Nanobody variants against a Paracoccaceae regulator of ribonuclease activity B domain

The target is a regulator of ribonuclease activity B domain-containing protein from Paracoccaceae.

Target sequence: MDLKQQKAETEQVFREIQSMESLPEKACINFQFVTDEPKADWDGFTEAAEAAGYTVEWYEADDEDDEDCLEITTGPVVLTFENLWAEEEKLTLMAAIYGFIADGWGFFEEE

Starting nanobody, numbered sequentially along the chain: EVQLLESGGGEVQPGGSLRLSCAASGFTFSEYAMSWYRQAPGKQREWVSIILKSGSTRYAESVKGRFTISRDNAKNTLYLQMSSLRAEDTAVYYCARLDFFAFYGRRPPSHAYWGQGTLVTVKP

All structures and binding changes here are computational predictions, not measurements.

The first design makes the edit Y104V in the nanobody's CDR3 loop. Y104 rests against the target's E9, V13 and W105, with a hydrogen bond to E9 and a backbone-to-backbone one to W105. The variant outperforms the start in silico, and V104 is carried forward. Valine gives up E9 but keeps the rest, which suggests that a compact hydrophobic side chain is enough here. Contacts also shift elsewhere, including a new hydrogen bond from framework Q39 to the target's D63.

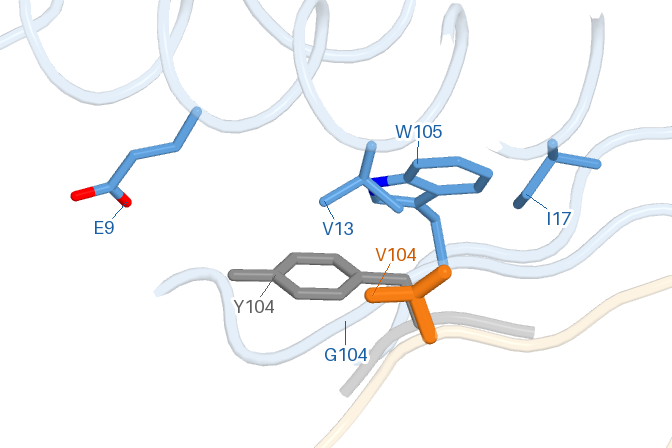
Y104V, with the old side chain in gray, the new one in orange, and target residues E9, V13, I17, G104 and W105 in blue. Dashes in these pictures mark polar contacts in a single prediction; the description keeps to bonds found in a majority of the models.

Next comes F100L+R107K, both in CDR3. F100 lies across the target's N30, G106, F107 and F108, while R107 touches C69 and hydrogen bonds to the backbone of E67. In silico, the pair underperforms the best design so far by a wide margin. K107 keeps the E67 bond and adds a salt bridge to the target's D66, but L100 reaches only F108. Losing the broad aromatic face is a plausible cause, though the two edits cannot be separated.

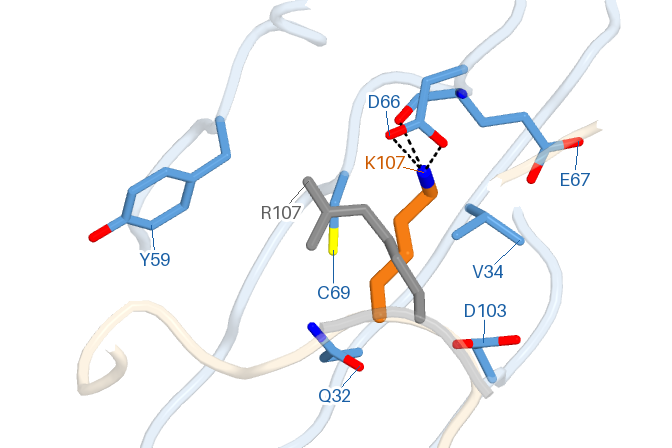
R107K among target residues including D66, E67, C69 and D103.

A102V changes a CDR3 alanine that sits against the target's I17 and F107 and pairs with the F107 backbone. This design underperforms in silico, so alanine stays. Valine makes the same contacts, which leaves the result without a clear explanation, although its extra bulk may be awkward so close to the paired backbones.

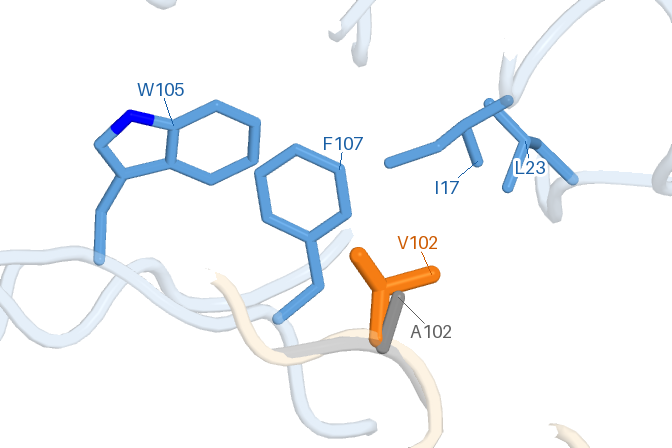
A102V with target residues I17, L23, W105 and F107.

In CDR2, S56R replaces a serine that touches the target's M20 and hydrogen bonds to E21. The edit underperforms badly in silico and is set aside. The variant cannot be placed reliably on the target, so there are no new contacts to read. Arginine may be too large for this spot, despite the acidic residues nearby.

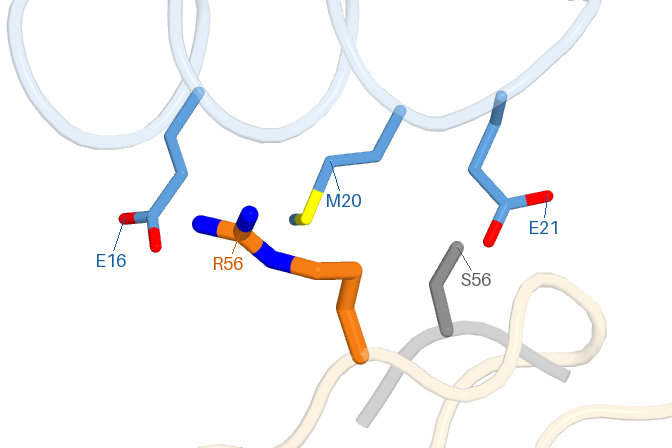
S56R with target residues E16, M20 and E21.

F101I+F103W alters two aromatic residues in CDR3. F101 contacts the target's E21, L23, P24 and F107, and F103 leans on Q32 and W105. Together the edits outperform the best design so far in silico, and both are kept alongside V104. I101 lets go of E21 and L23, picks up F108 and preserves the backbone bond to F107. W103 holds on to Q32 and W105 while spreading over N30, G104 and G106. Glycines leave a strand's surface open to a large flat ring, so tryptophan may cover this patch better, but either edit could be responsible for the gain.

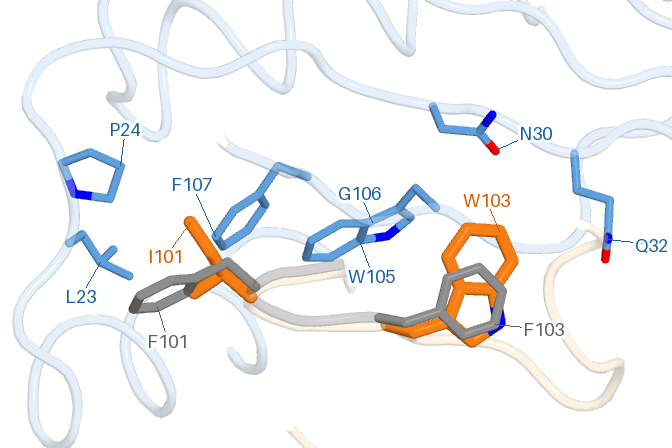
F101I+F103W with target residues L23, P24, N30, Q32, W105, G106 and F107.

Back in CDR2, L52N swaps out a leucine that lies against the target's E21. The result falls far short, underperforming the best design so far in silico. Asparagine still touches E21 and even adds a hydrogen bond to it. One reading is that a polar bond competing with water is worth less here than leucine's nonpolar packing.

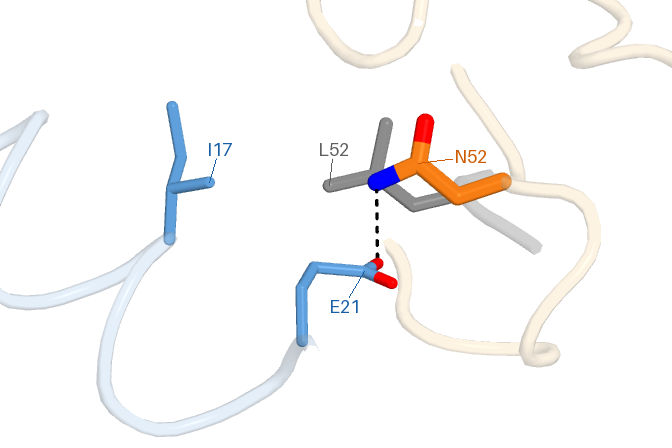
L52N beside target residues I17 and E21.

W103E puts an acid in place of the CDR3 tryptophan covering the target's N30, Q32 and G104 through G106. It heavily underperforms in silico, and W103 remains. No trustworthy bound arrangement emerges. Glutamate probably sacrifices the ring's packing while bringing negative charge to an already acidic target.

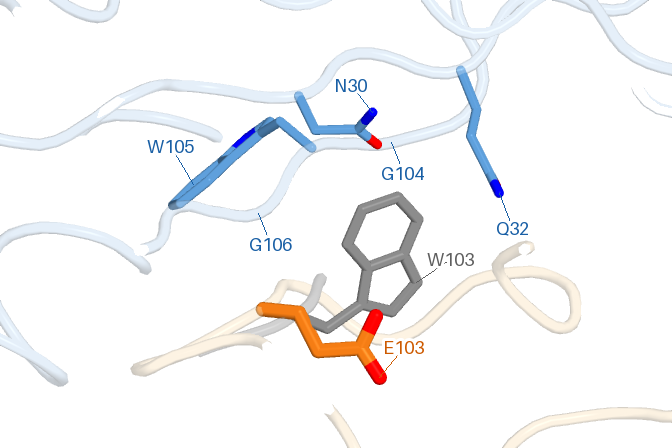
W103E with target residues N30, Q32, G104, W105 and G106.

The edit K53H concerns a CDR2 lysine that only grazes the target's E21. This variant underperforms in silico and is dropped. Histidine makes equally little contact, so the local packing explains little. Losing a positive charge near an acidic surface may matter, as may the loss of a hydrogen bond between the binder's H111 and the target's Y59.

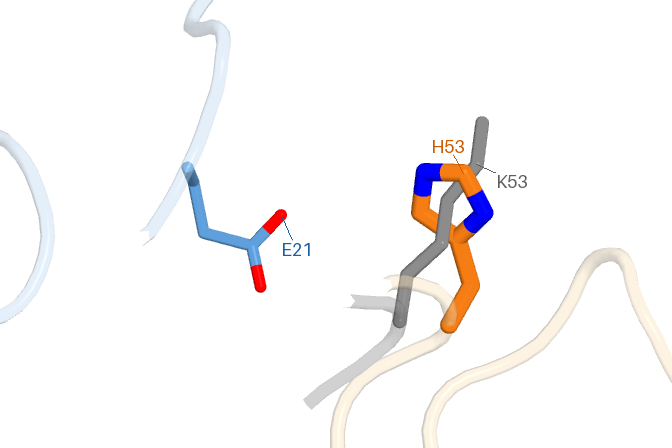
K53H beside target residue E21.

L52K returns to the CDR2 leucine resting on the target's E21. In silico, lysine greatly underperforms leucine. A salt bridge is chemically possible, but the prediction does not settle on a dependable complex. As with asparagine, the likely cost is replacing a hydrophobic side chain with one that prefers water.

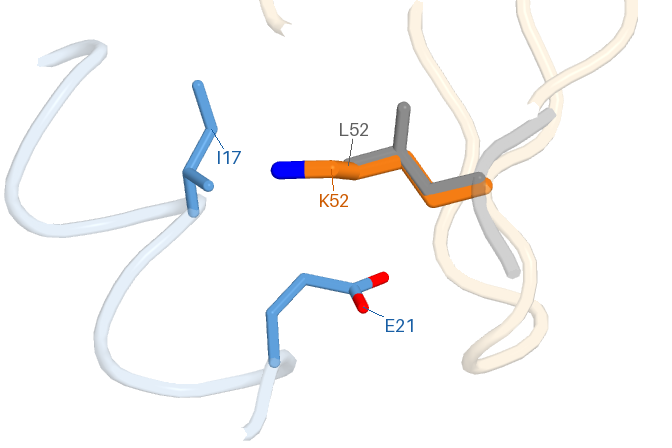
L52K, laid onto the earlier design's pose, with target residues I17 and E21.

S56G removes the side chain of the CDR2 serine, which at this stage touches only the target's M20. The design strongly outperforms the best design so far in silico, and G56 is carried forward. Glycine itself hardly meets M20, but its neighbors engage more closely: the binder's S54 now presses against E21, and R58 gains packing and a salt bridge with the target's E16. Glycine's small size and backbone freedom may let CDR2 settle against the target helix, which would also fit the arginine result at this position.

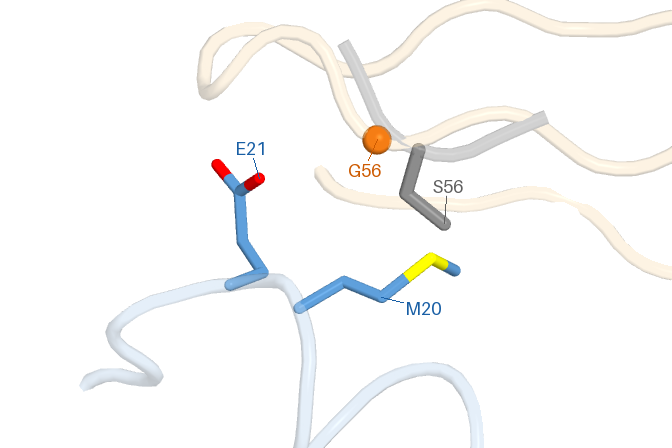
S56G with target residues M20 and E21.

On this background, L52T replaces a leucine that now contacts both M20 and E21 of the target. Threonine underperforms in silico, so leucine is retained. T52 hydrogen bonds to E21 but loses M20, and the binder's S54 loses packing and some of its hydrogen bonding to those same residues. All three replacements at position 52 point to a need for hydrophobic bulk, perhaps partly to hold S54 in place.

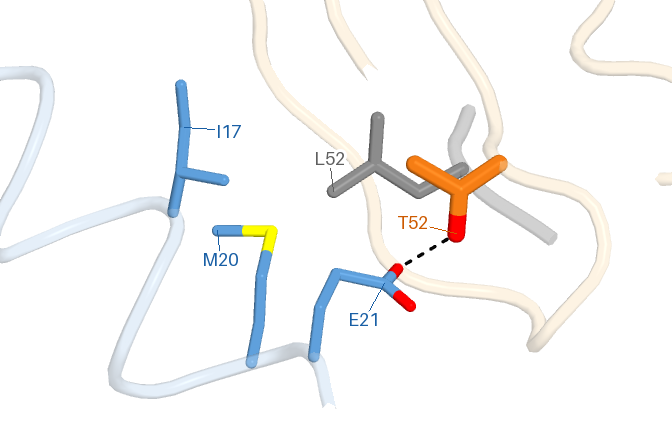
L52T with target residues I17, M20 and E21.

H111A shortens a histidine late in CDR3 that lies against the target's Y59 and hydrogen bonds to it. The design underperforms the best design so far in silico. Alanine has no lasting contact with the target, and the binder's R107 loses its packing with V34 and its salt bridge to D103. New contacts elsewhere, including a salt bridge from framework R45 to the target's D66, apparently do not compensate.

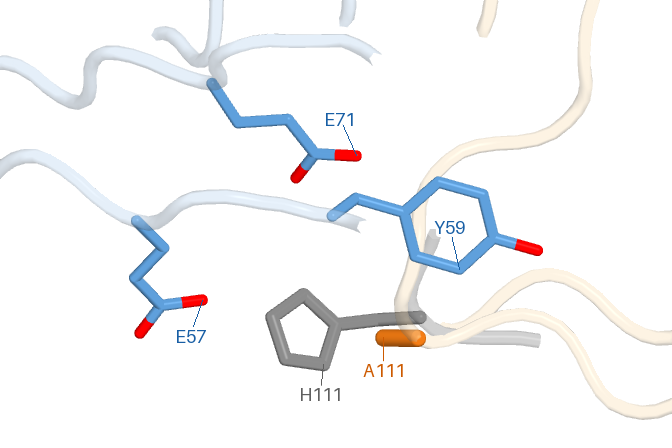
H111A with target residues E57, Y59 and E71.

R58E+S110A spans two loops. In CDR2, R58 contacts the target's M20 and forms the salt bridge with E16. In CDR3, S110 touches Y59 and hydrogen bonds to E71 through both side chain and backbone. The combination underperforms in silico, and neither edit is kept. E58 places a negative charge beside E16, while A110 keeps Y59 and the backbone bond but lacks the hydroxyl that also held E71. Either change could account for the decline.

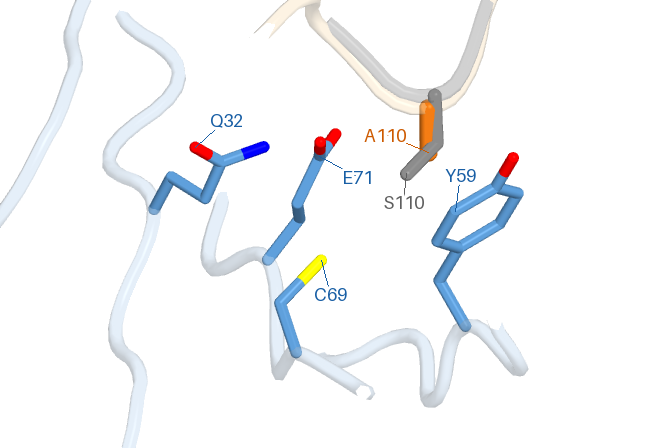
S110A with target residues Q32, Y59, C69 and E71.

R58Q changes that same arginine alone, at its site against the target's E16 and M20. By a large margin, it underperforms the best design so far in silico. Glutamine still reaches M20 and offers E16 a hydrogen bond, but the salt bridge is gone, suggesting that arginine's charge and reach matter. The contacts do not explain why this neutral replacement fares worse than the pair containing R58E.

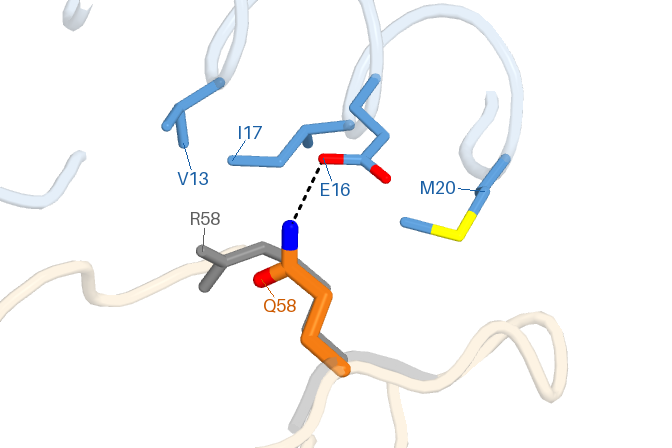
R58Q with target residues V13, E16, I17 and M20.

V104P revisits the CDR3 valine that nestles against the target's V13 and W105 and pairs with the W105 backbone. Proline underperforms severely in silico, leaving valine in place. It retains both packing partners and adds I17, but the backbone hydrogen bond disappears. Proline has no amide hydrogen to donate and restricts the chain's shape, so it probably disrupts pairing with the target strand.

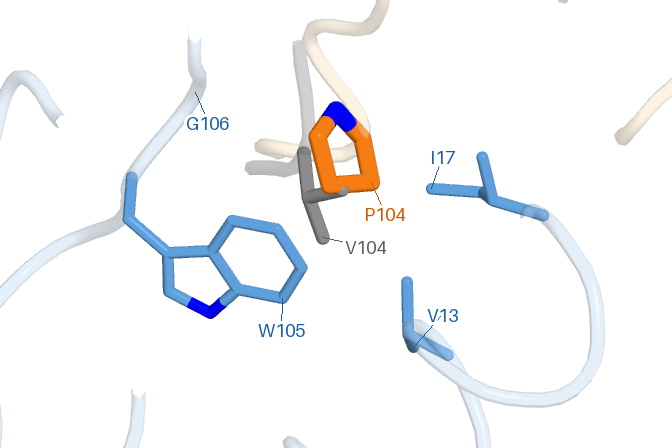
V104P with target residues V13, I17, W105 and G106.

G56V adds a branched side chain where the CDR2 glycine just brushes the target's M20. In silico, this design substantially underperforms the best design so far. Valine gains contact with M20, but the binder's S54 no longer packs against E21, nor R58 against E16 and M20. As with serine and arginine, a side chain here seems to obstruct the loop's fit.

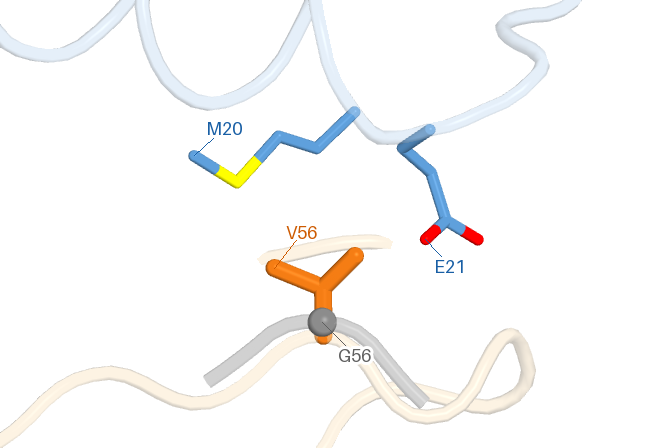
G56V with target residues M20 and E21.

The best design overall carries S56G+F101I+F103W+Y104V. It far outperforms the start in silico, and its interface is predicted with confidence.

Final sequence: EVQLLESGGGEVQPGGSLRLSCAASGFTFSEYAMSWYRQAPGKQREWVSIILKSGGTRYAESVKGRFTISRDNAKNTLYLQMSSLRAEDTAVYYCARLDFIAWVGRRPPSHAYWGQGTLVTVKP

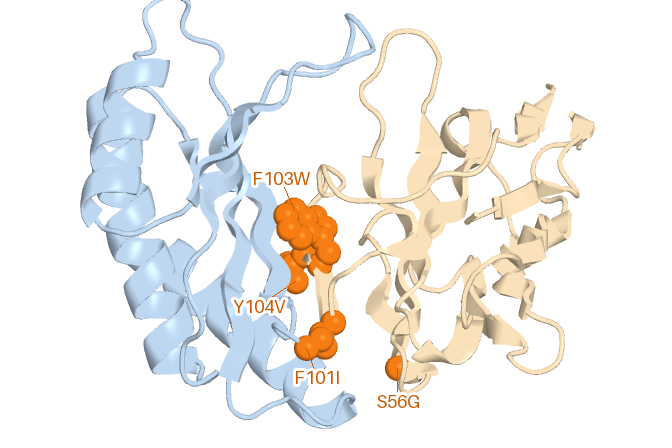
The whole final complex, with the target in pale blue, the binder in pale orange and the side chains that differ from the start as orange spheres.

For this target, the predictions favor a CDR3 that pairs with the exposed strand, with binder positions 101 and 102 bonding to the backbone of target F107 and position 104 to that of W105. The preferred side chains along this stretch are a small alanine at 102 and a compact valine at 104, with broad aromatic rings at 100 and 103 and isoleucine at 101, though the evidence for those last three comes largely from paired edits. Farther along, the favored design keeps H111 against the target's Y59, S110 bonded to E71, and R107 paired with the acidic E67 and D103.

In CDR2, the predictions favor hydrophobic leucine at 52, glycine at 56 and positively charged arginine at 58, which together with S54 fit the loop against the target's E16, M20 and E21. They disfavor polar replacements at 52, histidine at 53, added bulk at 56 or 102, loss of the arginine at 58, an acid at 103 and proline at 104. An extra contact at one residue tends to be a poor trade for predicted binding when it costs backbone pairing or the packing of its neighbors.